The starting design was a 124-residue nanobody against the mRNA interferase MazF from Flavobacteriaceae, and it sat with all three CDR loops against the target's strands and neighboring loops. Every structure and every change in binding described here was computed, not measured.

Target: MKKGDIMLIPFPFTNLKGTKRRPAVILYKGESDVIVSFITSKIVRGNTQDLLVQPDVANGLKKPSLIKTHKIATLETELIIGKIGAINKDQIHELNLKLKRILGL

Starting design: QVQLVESGGGLVQPGGSLRLSCAASGFNLSGYIMNWVRQPPGKGLEWVSAIGAFGGKPYYADSVEGRFTIIRDNDKKMVYLQMTSLKTEDTAVYYCARVSGRDDDDDDWGGDPEGQGTQVTVSS

Co-folded model of the target and the binder:
Amino acid sequence: MKKGDIMLIPFPFTNLKGTKRRPAVILYKGESDVIVSFITSKIVRGNTQDLLVQPDVANGLKKPSLIKTHKIATLETELIIGKIGAINKDQIHELNLKLKRILGL
Amino acid sequence: QVQLVESGGGLVQPGGSLRLSCAASGFNLSGYIMNWVRQPPGKGLEWVSAIGAFGGKPYYADSVEGRFTIIRDNDKKMVYLQMTSLKTEDTAVYYCARVSGRDDDDDDWGGDPEGQGTQVTVSS
Repeated sequence: MKKGDIMLIPFPFTNLKGTKRRPAVILYKGESDVIVSFITSKIVRGNTQDLLVQPDVANGLKKPSLIKTHKIATLETELIIGKIGAINKDQIHELNLKLKRILGL
Repeated sequence: QVQLVESGGGLVQPGGSLRLSCAASGFNLSGYIMNWVRQPPGKGLEWVSAIGAFGGKPYYADSVEGRFTIIRDNDKKMVYLQMTSLKTEDTAVYYCARVSGRDDDDDDWGGDPEGQGTQVTVSS
């Protein structure tokens, strides 16, 4: 797994038959953990720092979605369920610009 | 290019067993979440089972839990569905697929068929 990959991660407090899952984009892959930005399909409340991604075969999303650049988390790699797709090179570049702005870099 | 080729279907009597195979090429299978979906005659797609990456934690629909086993073999680039105690209700075309996802509504593993599928018919 690498930066730009879209992974499913468990959402806490689901029933025993299925864990709720959320998509997140990899920002950084460490040895035992990853840094991610969460993805939401609730695009009505988006803002300028979010990255809009249309669903396609490559990214594995079902709906138009926002990468929430300010919703960053570190997760242990073993918690990741697996990959559903990836954003493209141009989207990674745009993501980087938005992250720089959010982080004041 | 991504290809998923399903095989192993056939005609079987109720209570019987079958093992479906899904051969994957054109992508790195080992990192992907994979699922089986099925389409019963005259009906839409129905999720059956999914298997995660990294040790392959399995997930099952209520209707098949305890009867079906999903297995991945990353070295052979294969996903399997071991079916036992088959019922007439299990009659369908079975597809393997990569999982699609949403952030706030993940009650359905989903995924569009990418291959032709394999027919399973359970009939006495």

Numbering runs sequentially along each chain rather than by an antibody scheme. In the binder's CDR1, Gly31 and Ile33 made backbone hydrogen bonds with target Lys83, while Ala53 in CDR2 did the same with target Ile81. The aspartate-rich CDR3 reached target residues including Arg21, Pro23, Thr40 and Lys62.

## Variant 1: Asn28Asp/Ser100Thr

Asn28 in CDR1 had no consistent partner, while Ser100 in CDR3 rested against target Lys62. Following Asn28Asp/Ser100Thr, the target was predicted to be bound better than by the starting design, and this variant became the incumbent.

Asp28 also lacked a partner, and Thr100 stayed against Lys62. The extra methyl or the negative charge may have suited this lysine-rich target, but neither mutation was tested alone.

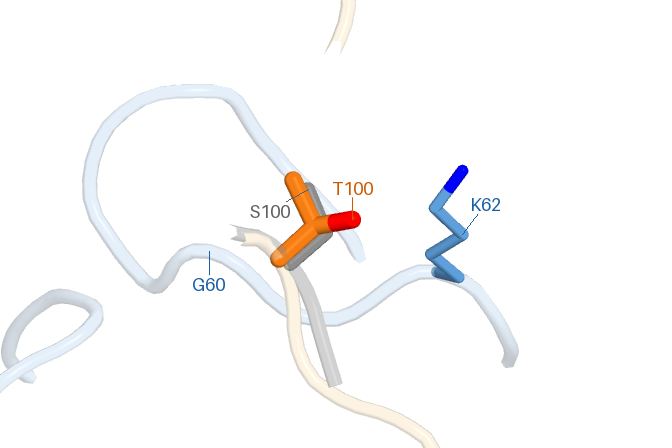
Ser100Thr beside target Gly60 and Lys62, with the old side chain gray, the new one orange and target residues blue. Each close-up shows one of several predicted models, with close polar atoms joined by dashes; the description keeps to bonds found in a majority of the models.

## Variant 2: Tyr59Leu

Tyr59, at the far edge of CDR2, only grazed target Ile81. Tyr59Leu sharply lowered predicted affinity relative to the incumbent.

No reliable binding pose emerged. So faint a contact does not explain the loss, though the ring may have supported the binder's own loops.

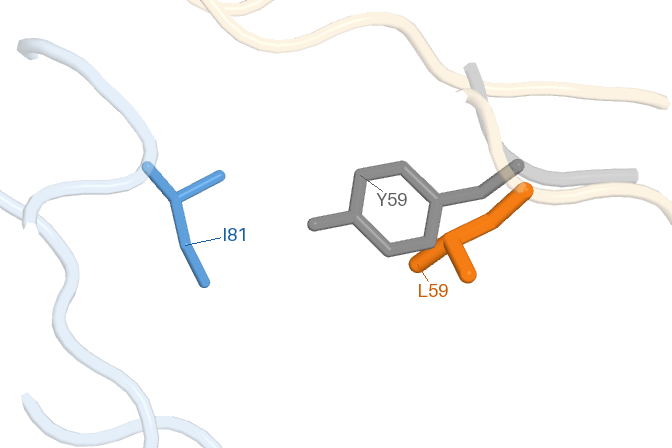
Tyr59Leu near target Ile81.

## Variant 3: Gly31Glu

Gly31 in CDR1 met target Lys83 through a backbone hydrogen bond. Predicted affinity increased following Gly31Glu, and the mutation was carried forward.

Glu31 kept that bond, lay along Lys83 in a salt bridge and hydrogen-bonded to the backbone of target Met1. Binder Asp107 also gained a salt bridge with target Lys20. These gains apparently outweighed placing Glu31 near the target's negatively charged Asp5.

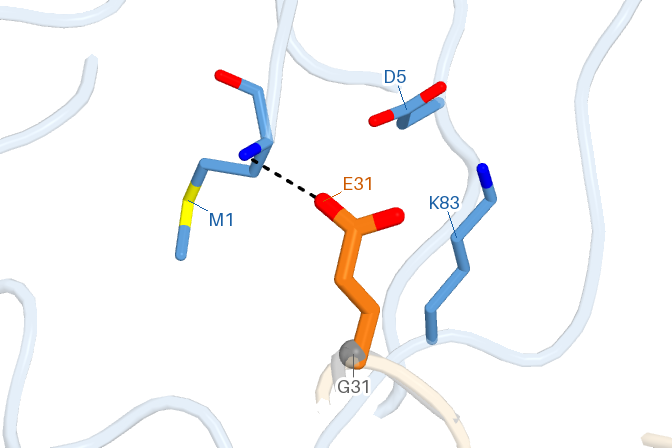
Gly31Glu with target Met1, Asp5 and Lys83.

## Variant 4: Trp109Gly

Trp109 in CDR3 lay against target Arg21 and Ile81, and Trp109Gly removed its side chain entirely. The computed verdict on binding was much worse than for the incumbent.

The binder could no longer be placed with confidence. Glycine probably left a gap at the interface and loosened the loop.

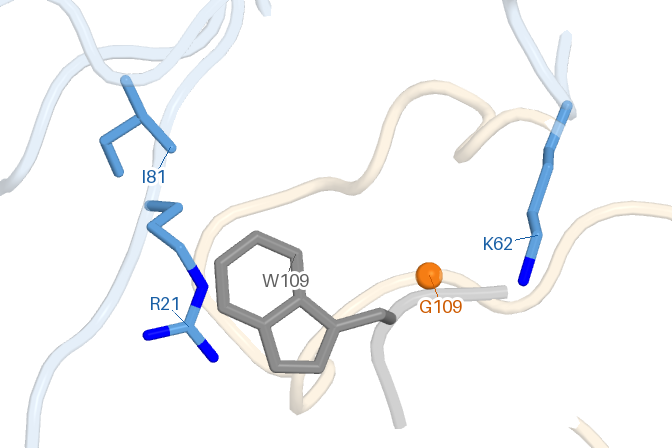
Trp109Gly with target Arg21, Lys62 and Ile81.

## Variant 5: Trp109Glu

Trp109Glu put an acid in place of the same ring against target Arg21 and Ile81. The target was predicted to be bound far less well than by the incumbent.

Again there was no dependable pose. A charge complementary to arginine seemed a poor substitute for a broad aromatic surface.

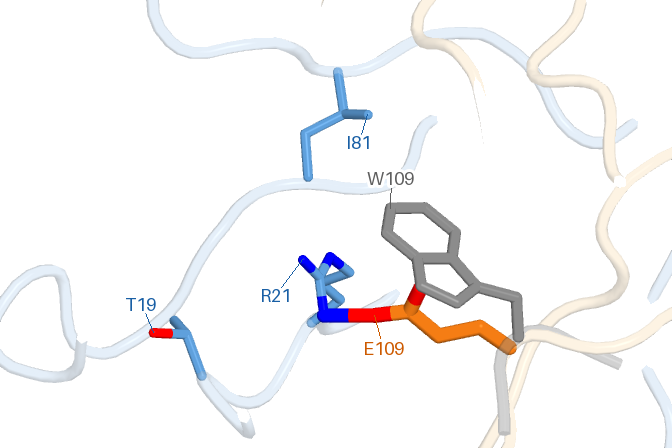
Trp109Glu with target Thr19, Arg21 and Ile81.

## Variant 6: Gly52Asn

Gly52 in CDR2 made only glancing contact with target Ile81. Gly52Asn greatly lowered modelled affinity, so the glycine stayed.

Asn52 and binder Phe54 now pressed on Ile81, while binder Trp109 lost its hold on that residue. The added side chain may have crowded the tryptophan away, a cost that new contacts from binder Asp103 did not repay.

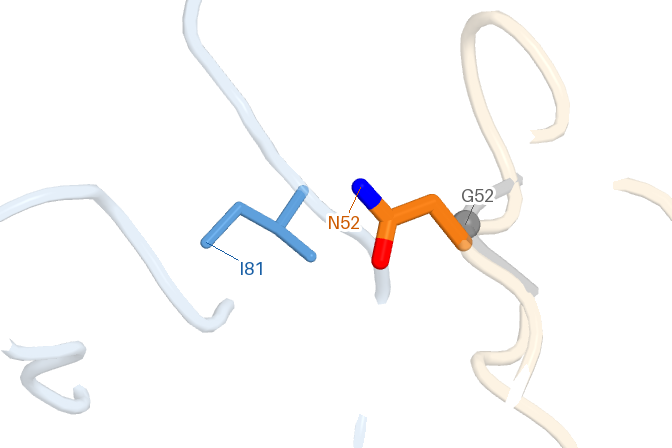
Gly52Asn beside target Ile81.

## Variant 7: Arg98Tyr

Arg98, at the base of CDR3, brushed target Val57. With the incumbent as reference, predicted affinity decreased following Arg98Tyr.

Tyr98 found no lasting partner. Binder Arg102 and Asp103 gained contacts, but Glu31 and Ile33 lost hydrogen bonds to target Met1 and Lys83, respectively, and Thr100 left target Lys62. Arg98 probably helped position the loops.

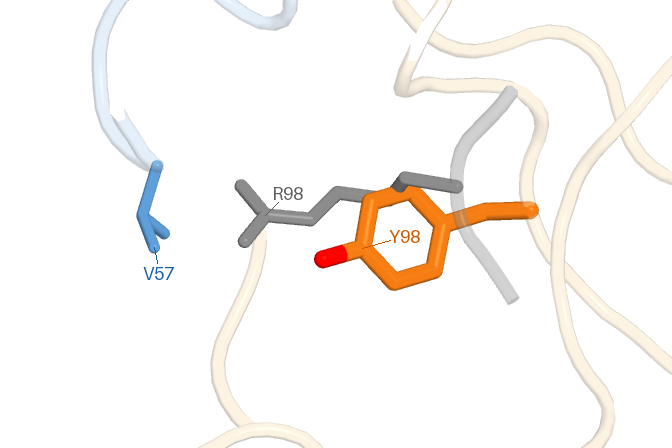
Arg98Tyr near target Val57.

## Variant 8: Trp109Tyr

Trp109Tyr offered target Arg21 and Ile81 a smaller aromatic ring than the one they had been touching. The verdict was that predicted binding worsened greatly.

Tyr109 kept Arg21 and reached target Leu8 but lost Ile81, while binder Asp105 gained a salt bridge with target Lys20. Aromatic character alone seemed insufficient, suggesting that tryptophan's size and shape mattered.

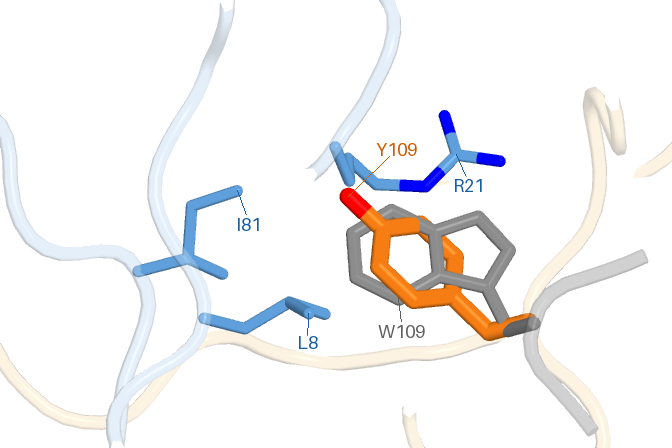
Trp109Tyr with target Leu8, Arg21 and Ile81.

## Variant 9: Ile33Pro

Ile33 in CDR1 nestled against target Leu8, Ile81 and Gly82 and shared a backbone hydrogen bond with Lys83. Following Ile33Pro, the target was expected to be bound much more weakly than by the incumbent.

Pro33 retained Ile81 and Gly82 but lost Leu8 and the hydrogen bond. Proline has no backbone NH to donate and a shorter reach, which likely explains both losses.

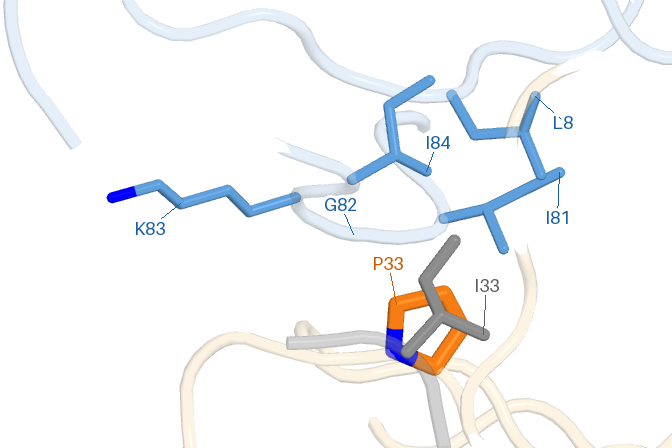
Ile33Pro with target Leu8, Ile81, Gly82 and Lys83.

## Variant 10: Asp104Tyr

In the incumbent, Asp104 of CDR3 formed a salt bridge with target Lys63. Asp104Tyr lowered predicted affinity.

Tyr104 merely skimmed target Ser41, and the bridge between binder Asp107 and target Lys20 also disappeared. A small acid probably suited this polar, positively charged patch better than a bulky neutral ring.

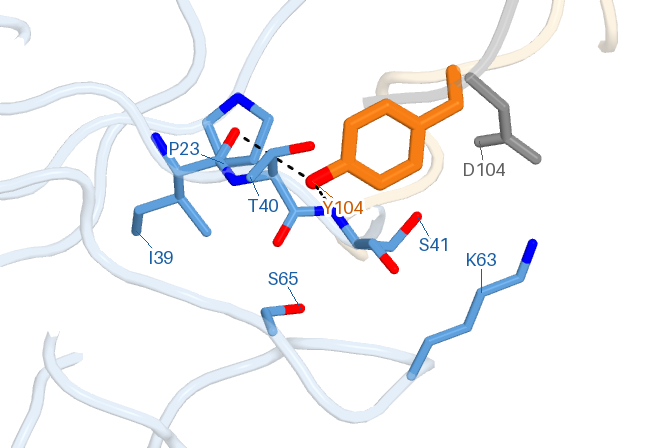
Asp104Tyr with target residues including Thr40, Ser41 and Lys63.

## Variant 11: Ile33Glu/Asp107Glu

Binder Ile33 occupied the patch around target Leu8 and Ile81, while Asp107 in CDR3 had a salt bridge with target Lys20 and a backbone hydrogen bond to Arg21. Computed affinity fell far below the incumbent's following Ile33Glu/Asp107Glu.

The pose shifted. Glu33 still touched Ile81 and paired with Arg21, but gave up target Leu8, Gly82 and Lys83, and Glu107 had no steady partner. A charge on the hydrophobic patch is a plausible cause, although the two mutations were not separated.

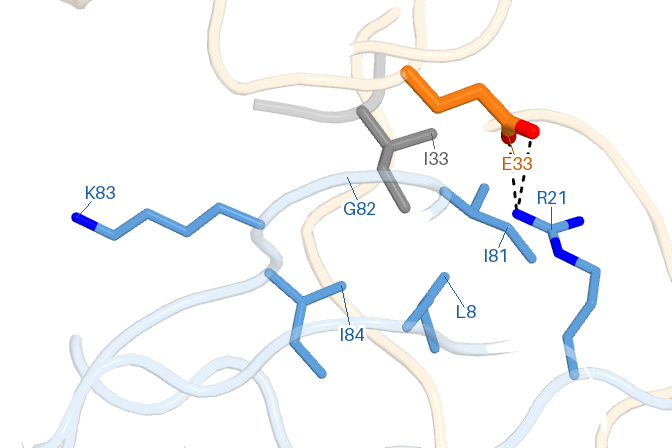
Ile33Glu with target Leu8, Arg21, Ile81 and Lys83.

## Variant 12: Arg102Gly

Arg102 in CDR3 lay against target Lys62, close to its positive charge. The computed verdict on Arg102Gly was improved binding, and this variant became the incumbent.

Gly102 made a backbone hydrogen bond to target Ser41, and binder Asp108 gained one to Lys62. Removing the arginine probably relieved repulsion, and glycine's flexibility may have helped the loop settle.

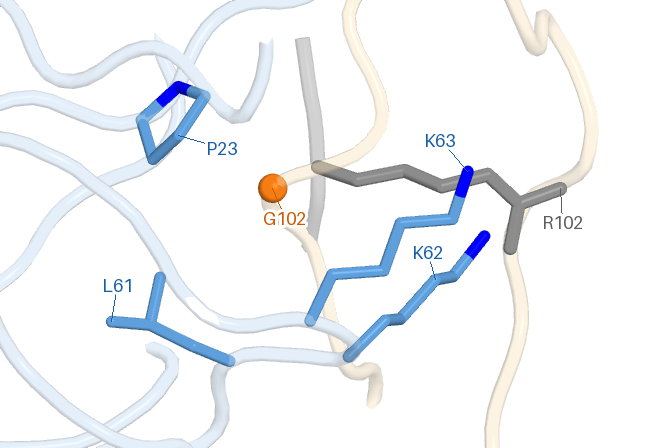
Arg102Gly with target Pro23, Leu61, Lys62 and Lys63.

## Variant 13: Ile33Asn/Trp109Gln

Binder Ile33 and Trp109 together covered target Leu8, Arg21, Ile81 and Gly82. Following Ile33Asn/Trp109Gln, the target was predicted to be bound far more weakly than by the incumbent.

No convincing pose was found. The polar amides presumably could not replace the hydrophobic packing, though each mutation's share of the loss is unknown.

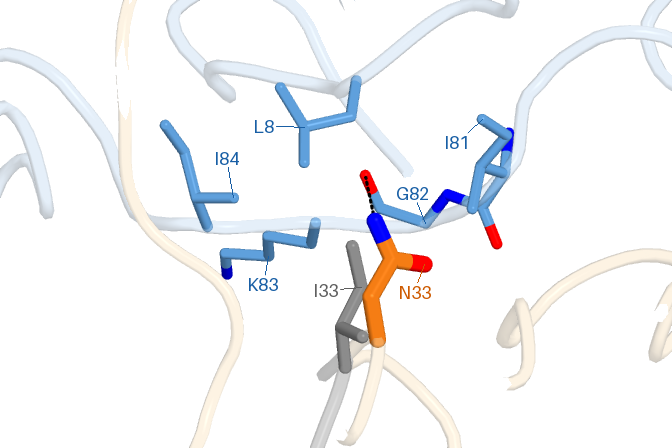
Ile33Asn with target Leu8, Ile81, Gly82 and Lys83.

## Variant 14: Gly101Val

Gly101 in CDR3 made backbone hydrogen bonds with target Gly60 and Lys62. Gly101Val left predicted affinity about unchanged, and the incumbent stayed.

Val101 preserved both bonds and touched target Pro23 and Ile84. Binder Asp104 and Asp107 gained contacts too, but Phe54 left target Gly82 and Asp108 lost its bond to Lys62. The gains and losses may have cancelled.

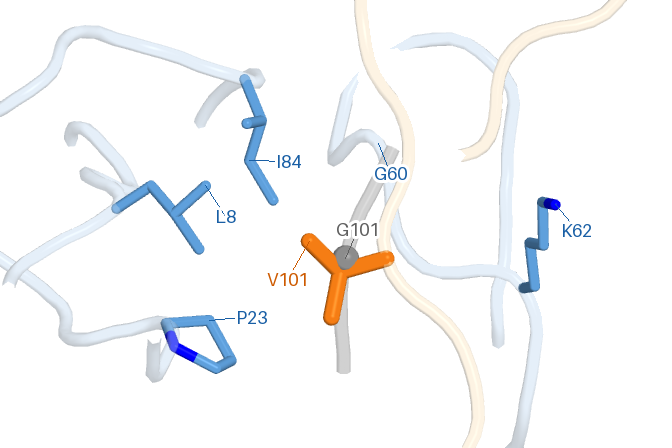
Gly101Val with target Pro23, Gly60, Lys62 and Ile84.

## Variant 15: Trp109Glu

Trp109Glu returned, now in a binder carrying Gly102, where the tryptophan still rested on target Arg21 and Ile81. Relative to the incumbent, modelled affinity decreased steeply.

This time Glu109 formed a salt bridge with Arg21, but it did not engage Ile81. As with the other substitutions here, losing the large ring seemed to be the decisive cost.

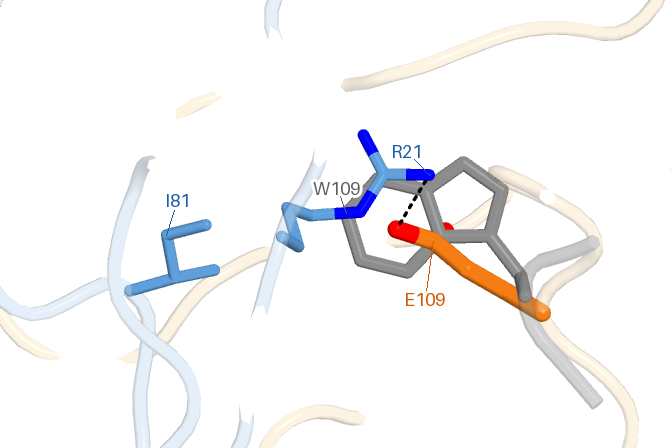
Trp109Glu with target Arg21 and Ile81.

## Variant 16: Gly101Trp

Gly101Trp placed the largest side chain where the binder had held target Gly60 and Lys62 by backbone alone. The verdict was improved predicted binding, and the mutation was kept.

Trp101 retained both bonds and fitted against target Leu8, Pro23, Thr40, Ser41 and Leu61. As with valine, binder Asp104 and Asp107 gained contacts and Asp108 lost its bond. The difference therefore probably lay in the indole filling a space that valine was too small to span.

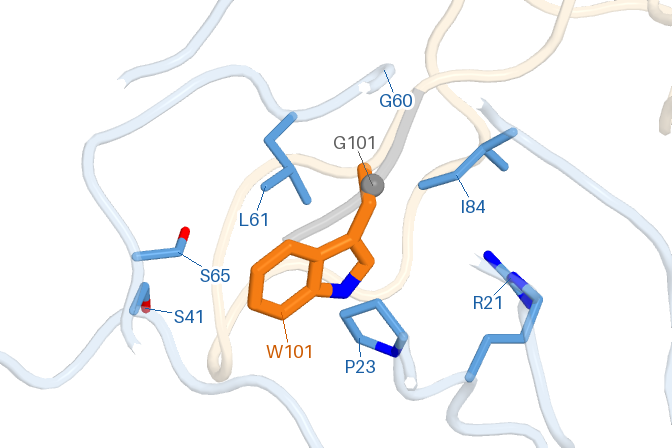
Gly101Trp with target residues including Pro23, Ser41, Gly60 and Leu61.

## The final design

The best design combined Asn28Asp/Gly31Glu/Ser100Thr/Gly101Trp/Arg102Gly. It was predicted to bind far better than the start, with a confidently modelled interface.

Final design: QVQLVESGGGLVQPGGSLRLSCAASGFDLSEYIMNWVRQPPGKGLEWVSAIGAFGGKPYYADSVEGRFTIIRDNDKKMVYLQMTSLKTEDTAVYYCARVTWGDDDDDDWGGDPEGQGTQVTVSS

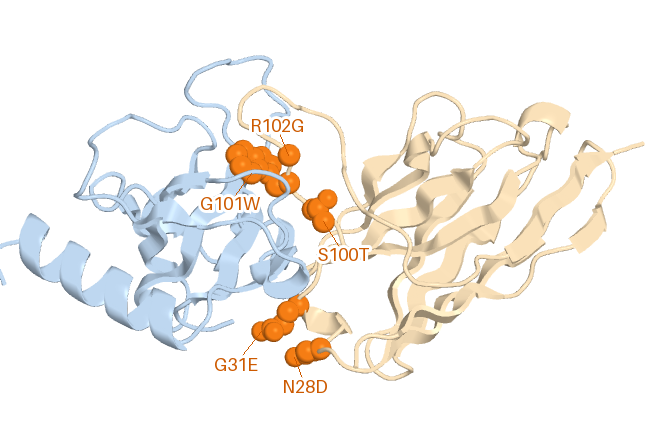
The whole final complex, with the target pale blue, the binder pale orange and side chains that differ from the start as orange spheres.

## What this target wants

The predictions favored hydrophobic anchors supported by backbone hydrogen bonds. On the binder, that meant isoleucine at 33 against target Leu8 and Ile81, tryptophan at 101 among target Leu8, Pro23 and Leu61, and tryptophan at 109 against target Arg21. Binder Tyr32 and Phe54 added aromatic packing but were never varied.

Around those anchors, the predictions favored acids: Glu31 facing target Lys83, Asp104 by target Thr40 and Ser41, and Asp103, also never varied, paired with target Lys63 in the final model. Glycine was preferred at binder positions 52 and 102.

They argued against arginine beside target Lys62, proline at binder position 33 and every replacement tried for Trp109. Polar residues at 33 also fared badly, though only paired mutations tested them. Binder Tyr59 and Arg98 were best left alone, even though they hardly touched the target.